User: The target is a peptidase C39 domain-containing protein from Chloroflexota.

Target sequence: MPAPTILHDVSHVQQRHDGDCLAACVAMLLDSLDRHIAYAELVRLLRIRAYGAPASNVRLLSALDFDVTYSVTDLSGLEVLLRQGVCVILFVRTGELPYWAYSTDHALLCVGCDEQCFYVQDPHLNDGPIKVSRGDLELAWLEHDYRYATVKPR

Starting minibinder: MLDDFALIYDEKEILGFKVKKYIYEDAAVAIAENKSGRILQVVMDEDGKVSVGYFRPEILGDKFLKLLKELLEIVEELVEIRKEILKRR

Backbone model:
Amino acid sequence: MPAPTILHDVSHVQQRHDGDCLAACVAMLLDSLDRHIAYAELVRLLRIRAYGAPASNVRLLSALDFDVTYSVTDLSGLEVLLRQGVCVILFVRTGELPYWAYSTDHALLCVGCDEQCFYVQDPHLNDGPIKVSRGDLELAWLEHDYRYATVKPR
Amino acid sequence: MLDDFALIYDEKEILGFKVKKYIYEDAAVAIAENKSGRILQVVMDEDGKVSVGYFRPEILGDKFLKLLKELLEIVEELVEIRKEILKRR
């Protein structure tokens, strides 16, 4: 049986409210770096609102001891980041994801890949990671121009 | 609890849904809910870009276009109110 080529060990955090996906993605990512910030504090730091937050609010973490990248790339760039040990926040439209029943703007954390799929922690779900085919993930991600974020200790 | 960032919050019932209205410094938002949760969401940012969250297609059915139109009209009104608020600052 083929195994994932890359899979980072990231503990799942489900979002607490419909607008919290970015905060949950950041919580999972920071936990994987052994940096703990309380979920409620992340909500404040990221200025999470009733509807959510602009994706660019991830940059607000740079006021702490983090280097934040908020940029665009492609599937090859995503694989390079994963090989370097970096988990990547992806900004997507959920209508293209086969396990979503509805369509909205969303953030999820990419934690691995194999030849056919990416492995994502989706804060919408109560557990993870899950597999998403490369084609399905690309369609969802393209809706946001391959927008991504990474957060690293400074 | 209501978020700490809204400049204005208001509620209205439309087509049997509770519609929550928010004005932020950089967005105008209308969210329709029922007791099952969030149904339809319209956000217009400061550049005029509209984002629609369509959470419960099975509940809306043929009401989707009517509710969407109502929420878009609300958001356009909220944009004008936001402009007035920001002028006074």

Reply: All structures and binding effects discussed here are computed, not measured.

User: What happens with isoleucine in place of the binder's Tyr24?

Reply: Tyr24, on the second strand, lies against the target's Arg49 and Tyr51 and hydrogen-bonds to its Ala50 backbone. Predicted affinity decreases sharply, and the binder has no reliable placement. Isoleucine lacks both the ring and the hydroxyl, so probably cannot replace those contacts. The starting design remains the reference.

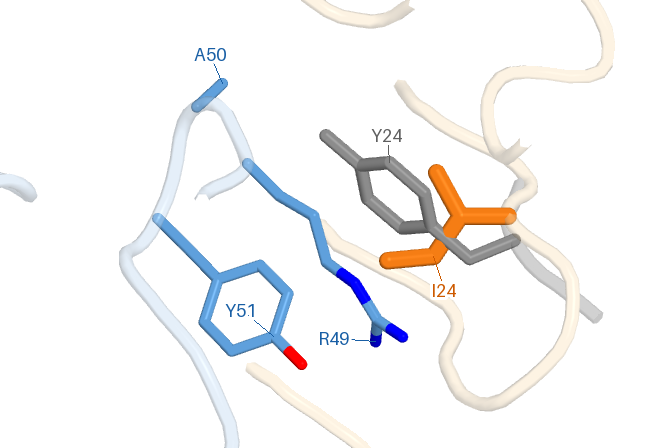
Isoleucine (orange) in place of Tyr24 (gray), overlaid on the earlier pose, with target Arg49, Ala50 and Tyr51 (blue). In every panel, a dashed line is a polar contact in that particular model; only those that persist from model to model count as bonds in the text.

User: And lysine in place of Arg56?

Reply: This binder loop residue has no lasting target contact. Predicted affinity is essentially unchanged. Lysine keeps the charge and makes no steady contact either.

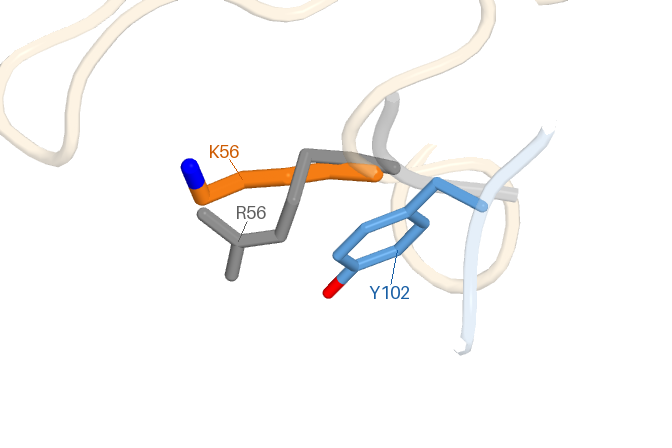
Lysine in place of Arg56, with target Tyr102.

User: Alanine in place of Val52?

Reply: Val52, on the binder's fifth strand, hydrogen-bonds through its backbone to the target's Arg93. The mutation is expected to leave affinity about the same. The bond survives, presumably because it does not need valine's side chain.

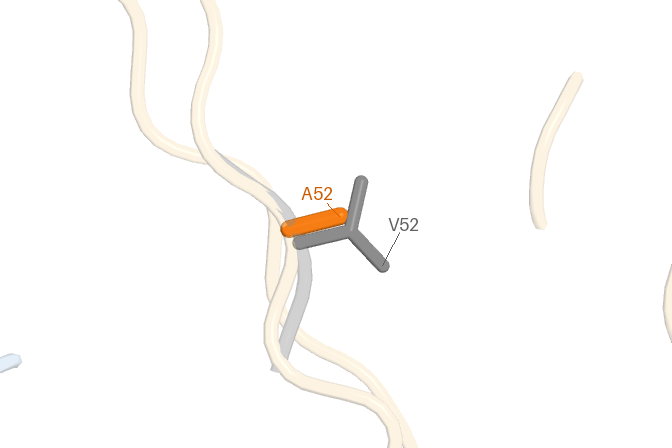
Alanine in place of Val52, with no target residue close enough to show.

User: What about leucine in place of Tyr54?

Reply: This binder loop residue pairs backbone to backbone with the target's Ser103. Predicted affinity holds steady. Leucine loses that pairing, while the binder's Phe5 gains contact with target Arg44, possibly compensating.

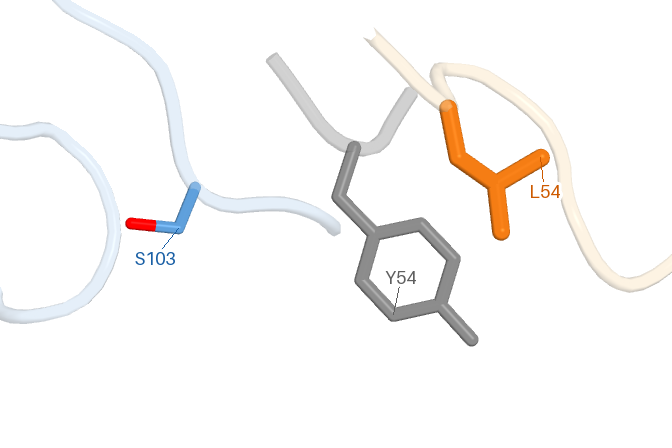
Leucine in place of Tyr54, with target Ser103.

User: Phenylalanine in place of Ala27?

Reply: Ala27, on the binder's third strand, just grazes the target's Tyr51. The mutation is expected to reduce affinity greatly. No dependable pose emerges, so the cause is uncertain, but a large ring may crowd Tyr51.

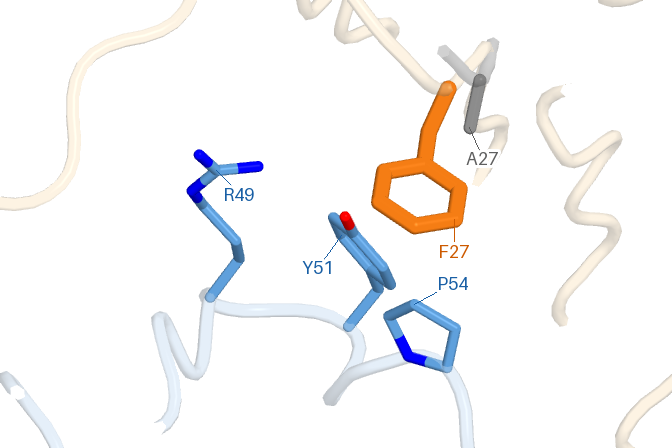
Phenylalanine in place of Ala27, with target Arg49, Tyr51 and Pro54.

User: How does tyrosine in place of Phe5 fare?

Reply: Phe5, in a loop near the binder's N-terminus, rests on the target's Arg47 and Arg49. Predicted affinity hardly moves. Tyrosine keeps both contacts and adds a hydrogen bond to the target's Arg44 backbone, which may be worth little if water competes for it.

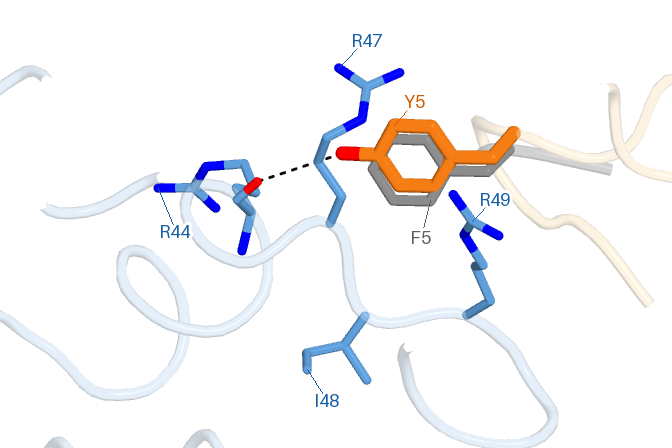
Tyrosine in place of Phe5, with target Arg44, Arg47, Ile48 and Arg49.

User: Asparagine in place of Ser51?

Reply: The binder's Ser51, on the fifth strand, hydrogen-bonds to the target's Asp105. No real change in affinity is expected. Asparagine makes no steady contact, suggesting that the bond is dispensable.

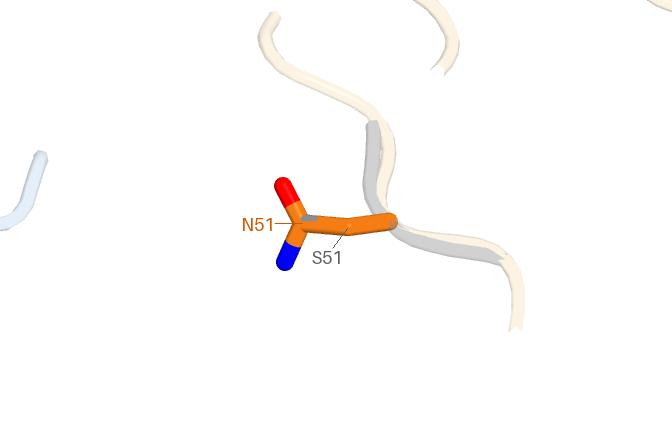
Asparagine in place of Ser51, with the earlier binder overlaid on the new pose and no target residue near enough to show.

User: Glutamate in place of Asp26?

Reply: Asp26, in the loop between the binder's second and third strands, forms a salt bridge with the target's Arg49. Predicted affinity increases, and this design becomes the reference.

Glutamate keeps the bridge, hydrogen-bonds to target Tyr51 and touches Pro54, probably because its extra methylene extends its reach. The binder's Glu25 also gains a salt bridge with target Arg47, and its Gln41 a hydrogen bond to the Tyr51 backbone. Meanwhile, binder Asp3 loses its bond to the target's Ala50 backbone, and Phe5 leaves Arg47.

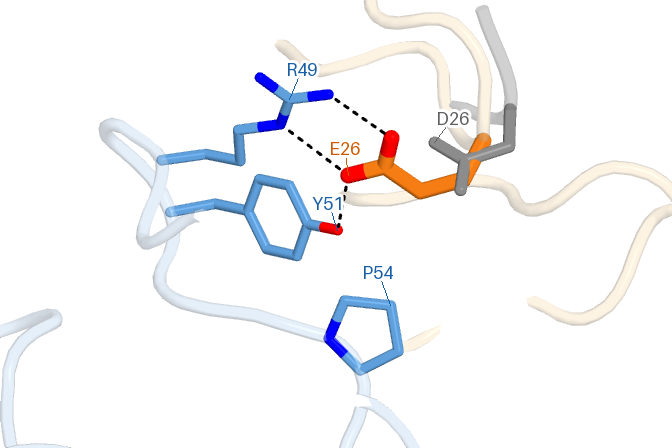
Glutamate in place of Asp26, with target Arg49, Tyr51 and Pro54.

User: What about asparagine in place of Phe5?

Reply: In the current reference, Phe5 has no persistent target contact. The mutation is expected to enhance affinity, and joins Glu26 in the reference. Asparagine only brushes the target's Arg49, too little to explain the gain. A small polar residue may suit this loop better than an unengaged hydrophobic ring.

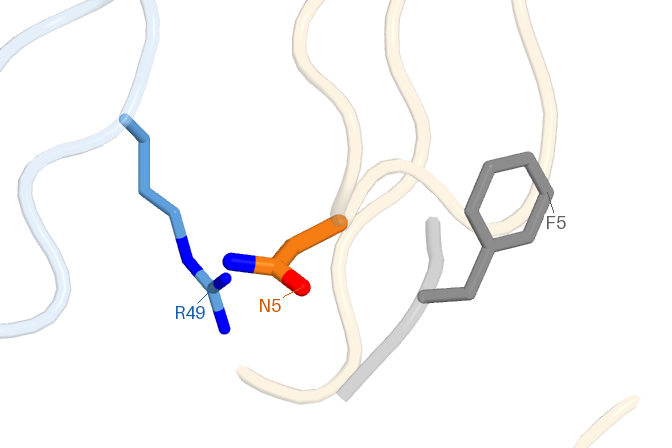
Asparagine in place of Phe5, with target Arg49.

User: Alanine in place of Val29?

Reply: Val29, on the binder's third strand, sits against the target's Tyr51. Here predicted affinity decreases. Alanine still touches Tyr51, now joined by binder Ile31, but the binder's Ser51, Val52 and Tyr54 lose their hydrogen bonds to target Asp105, Arg93 and Ser103. Less bulk against the ring may let the binder shift, loosening the other patch.

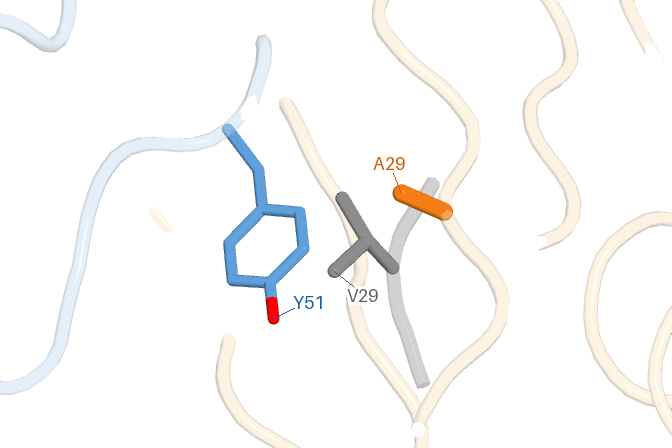
Alanine in place of Val29, with target Tyr51.

User: Threonine in place of Ser51?

Reply: The serine still hydrogen-bonds to the target's Asp105. This mutation is expected to reduce affinity. Threonine makes no steady contact, and the binder's Val52 and Tyr54 lose their backbone bonds, although its Arg56 gains contact with target Tyr102. Since asparagine gives up the Asp105 bond without penalty, the likelier problem is threonine's branching beside the backbone, which may disturb this strand's fit.

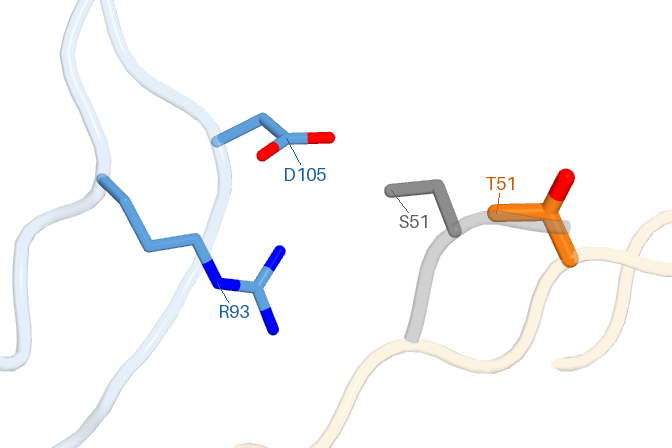
Threonine in place of Ser51, with target Arg93 and Asp105.

User: Leucine in place of Val52?

Reply: Valine's contact remains its backbone bond to the target's Arg93. Predicted affinity increases, and Leu52 is carried into the reference.

That bond persists, and the next loop settles differently. Binder Tyr54 now lies against target Asp18 and bonds through its backbone to Thr104, while binder Phe55 leaves Thr104 and pairs with the Ser103 backbone. The Ser51 bond to target Asp105 disappears. Leucine adds no contact itself, so it probably helps by positioning this loop.

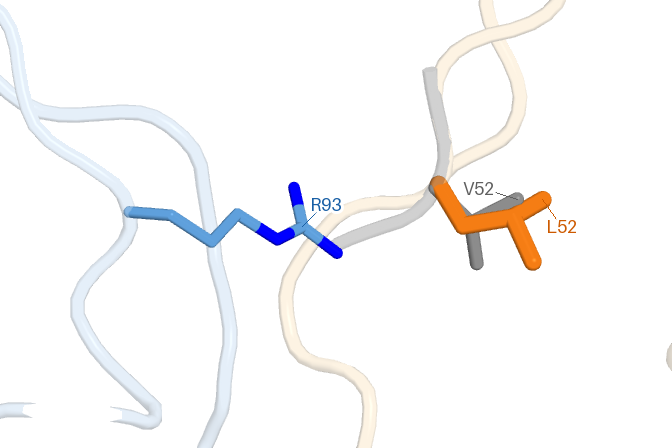
Leucine in place of Val52, with target Arg93.

User: And isoleucine in place of Leu52?

Reply: Leucine likewise holds the target's Arg93 through its backbone. With its isomer, predicted affinity decreases. That bond stays, but binder Tyr54 loses target Asp18, Tyr102 and Thr104, while the earlier contacts of Ser51 and Phe55 return. Isoleucine branches next to the backbone, like valine, and seems to favor a similar arrangement.

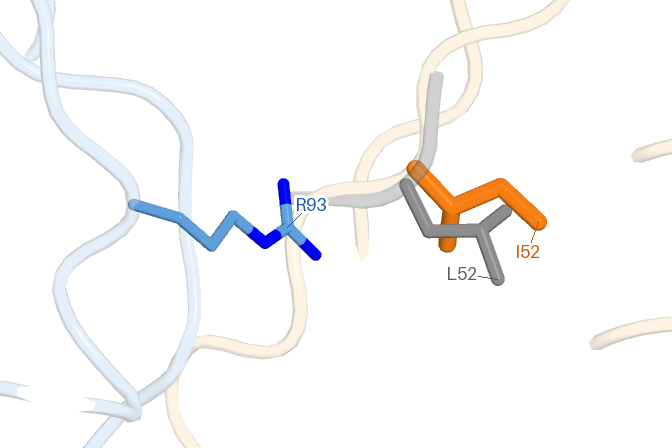
Isoleucine in place of Leu52, with target Arg93.

User: What if aspartate goes back in place of Glu26?

Reply: Glu26 engages the target's Arg49 and Tyr51. The reversal is expected to reduce affinity. Aspartate keeps the salt bridge but loses the Tyr51 hydrogen bond. Binder Ala27's contact with Tyr51 and Gln41's bond to its backbone also go, though Ile31 now touches it. Again, length appears to matter alongside charge.

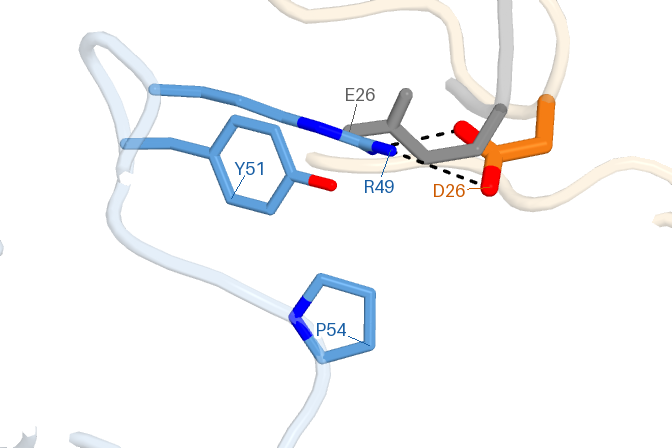
Aspartate in place of Glu26, with target Arg49, Tyr51 and Pro54.

User: Tyrosine in place of Leu52?

Reply: The reference's leucine has its backbone bond to the target's Arg93. Predicted affinity decreases steeply. The bond remains, but binder Tyr54 again loses target Asp18, Tyr102 and Thr104. Isoleucine loses these too, so they cannot explain the larger drop; the ring may be too bulky here.

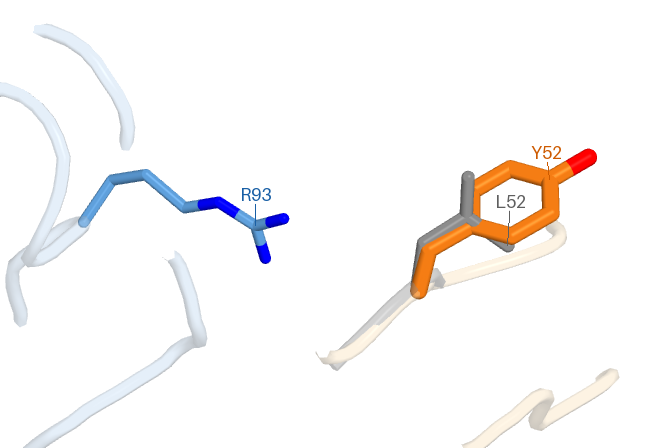
Tyrosine in place of Leu52, with target Arg93.

User: Glycine in place of Leu2?

Reply: Leu2, at the binder's N-terminal end, has no stable target contact. Affinity is expected to stay much the same. Glycine makes none either, consistent with a position outside the interface, and the reference keeps leucine.

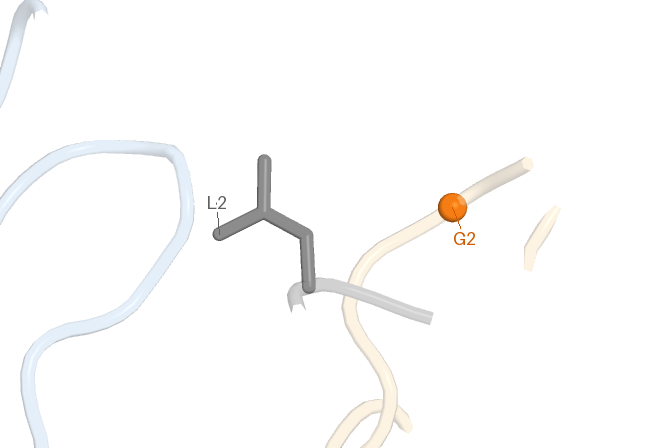
Glycine in place of Leu2, with the earlier binder overlaid on the new pose and no target residue near enough to show.

User: Which design is best overall?

Reply: The one with Asn5, Glu26 and Leu52. Its predicted affinity is far higher than the starting design's, and its interface is modelled with confidence.

Final sequence: MLDDNALIYDEKEILGFKVKKYIYEEAAVAIAENKSGRILQVVMDEDGKVSLGYFRPEILGDKFLKLLKELLEIVEELVEIRKEILKRR

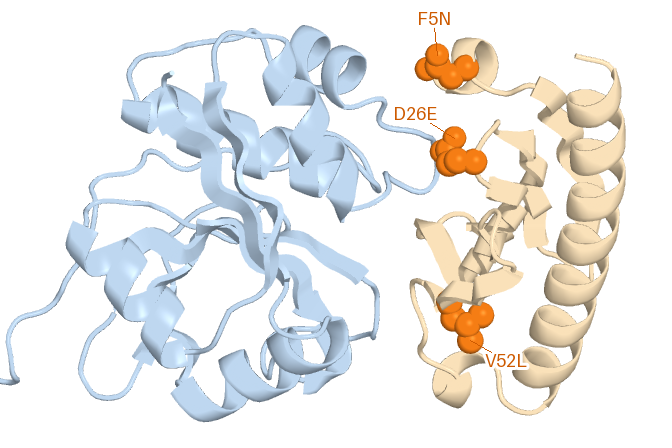
The final complex, with the target pale blue, the binder pale orange and the mutated side chains as orange spheres.

User: What does this target want from a binder?

Reply: The predictions favor a close fit around the target's Arg49, Ala50 and Tyr51 loop. On the binder, that means Tyr24's ring and hydroxyl, glutamate's charge and reach at 26, a small residue at 27 and valine's bulk at 29. Binder Tyr22, Ile31, Gln41 and Val43 complete this patch, and Arg38 links Ala50 to target Asp18, though these five are untested by mutation.

A second patch relies largely on the backbone of binder residues 52, 54 and 55, which bonds to target Arg93, Ser103 and Thr104. Leucine is favored at 52, apparently for its shape. Away from these patches, asparagine is preferred to phenylalanine at binder position 5.

The predictions argue against large rings at binder positions 27 and 52, threonine at 51, isoleucine at 24 or 52, and shorter side chains at 26 or 29.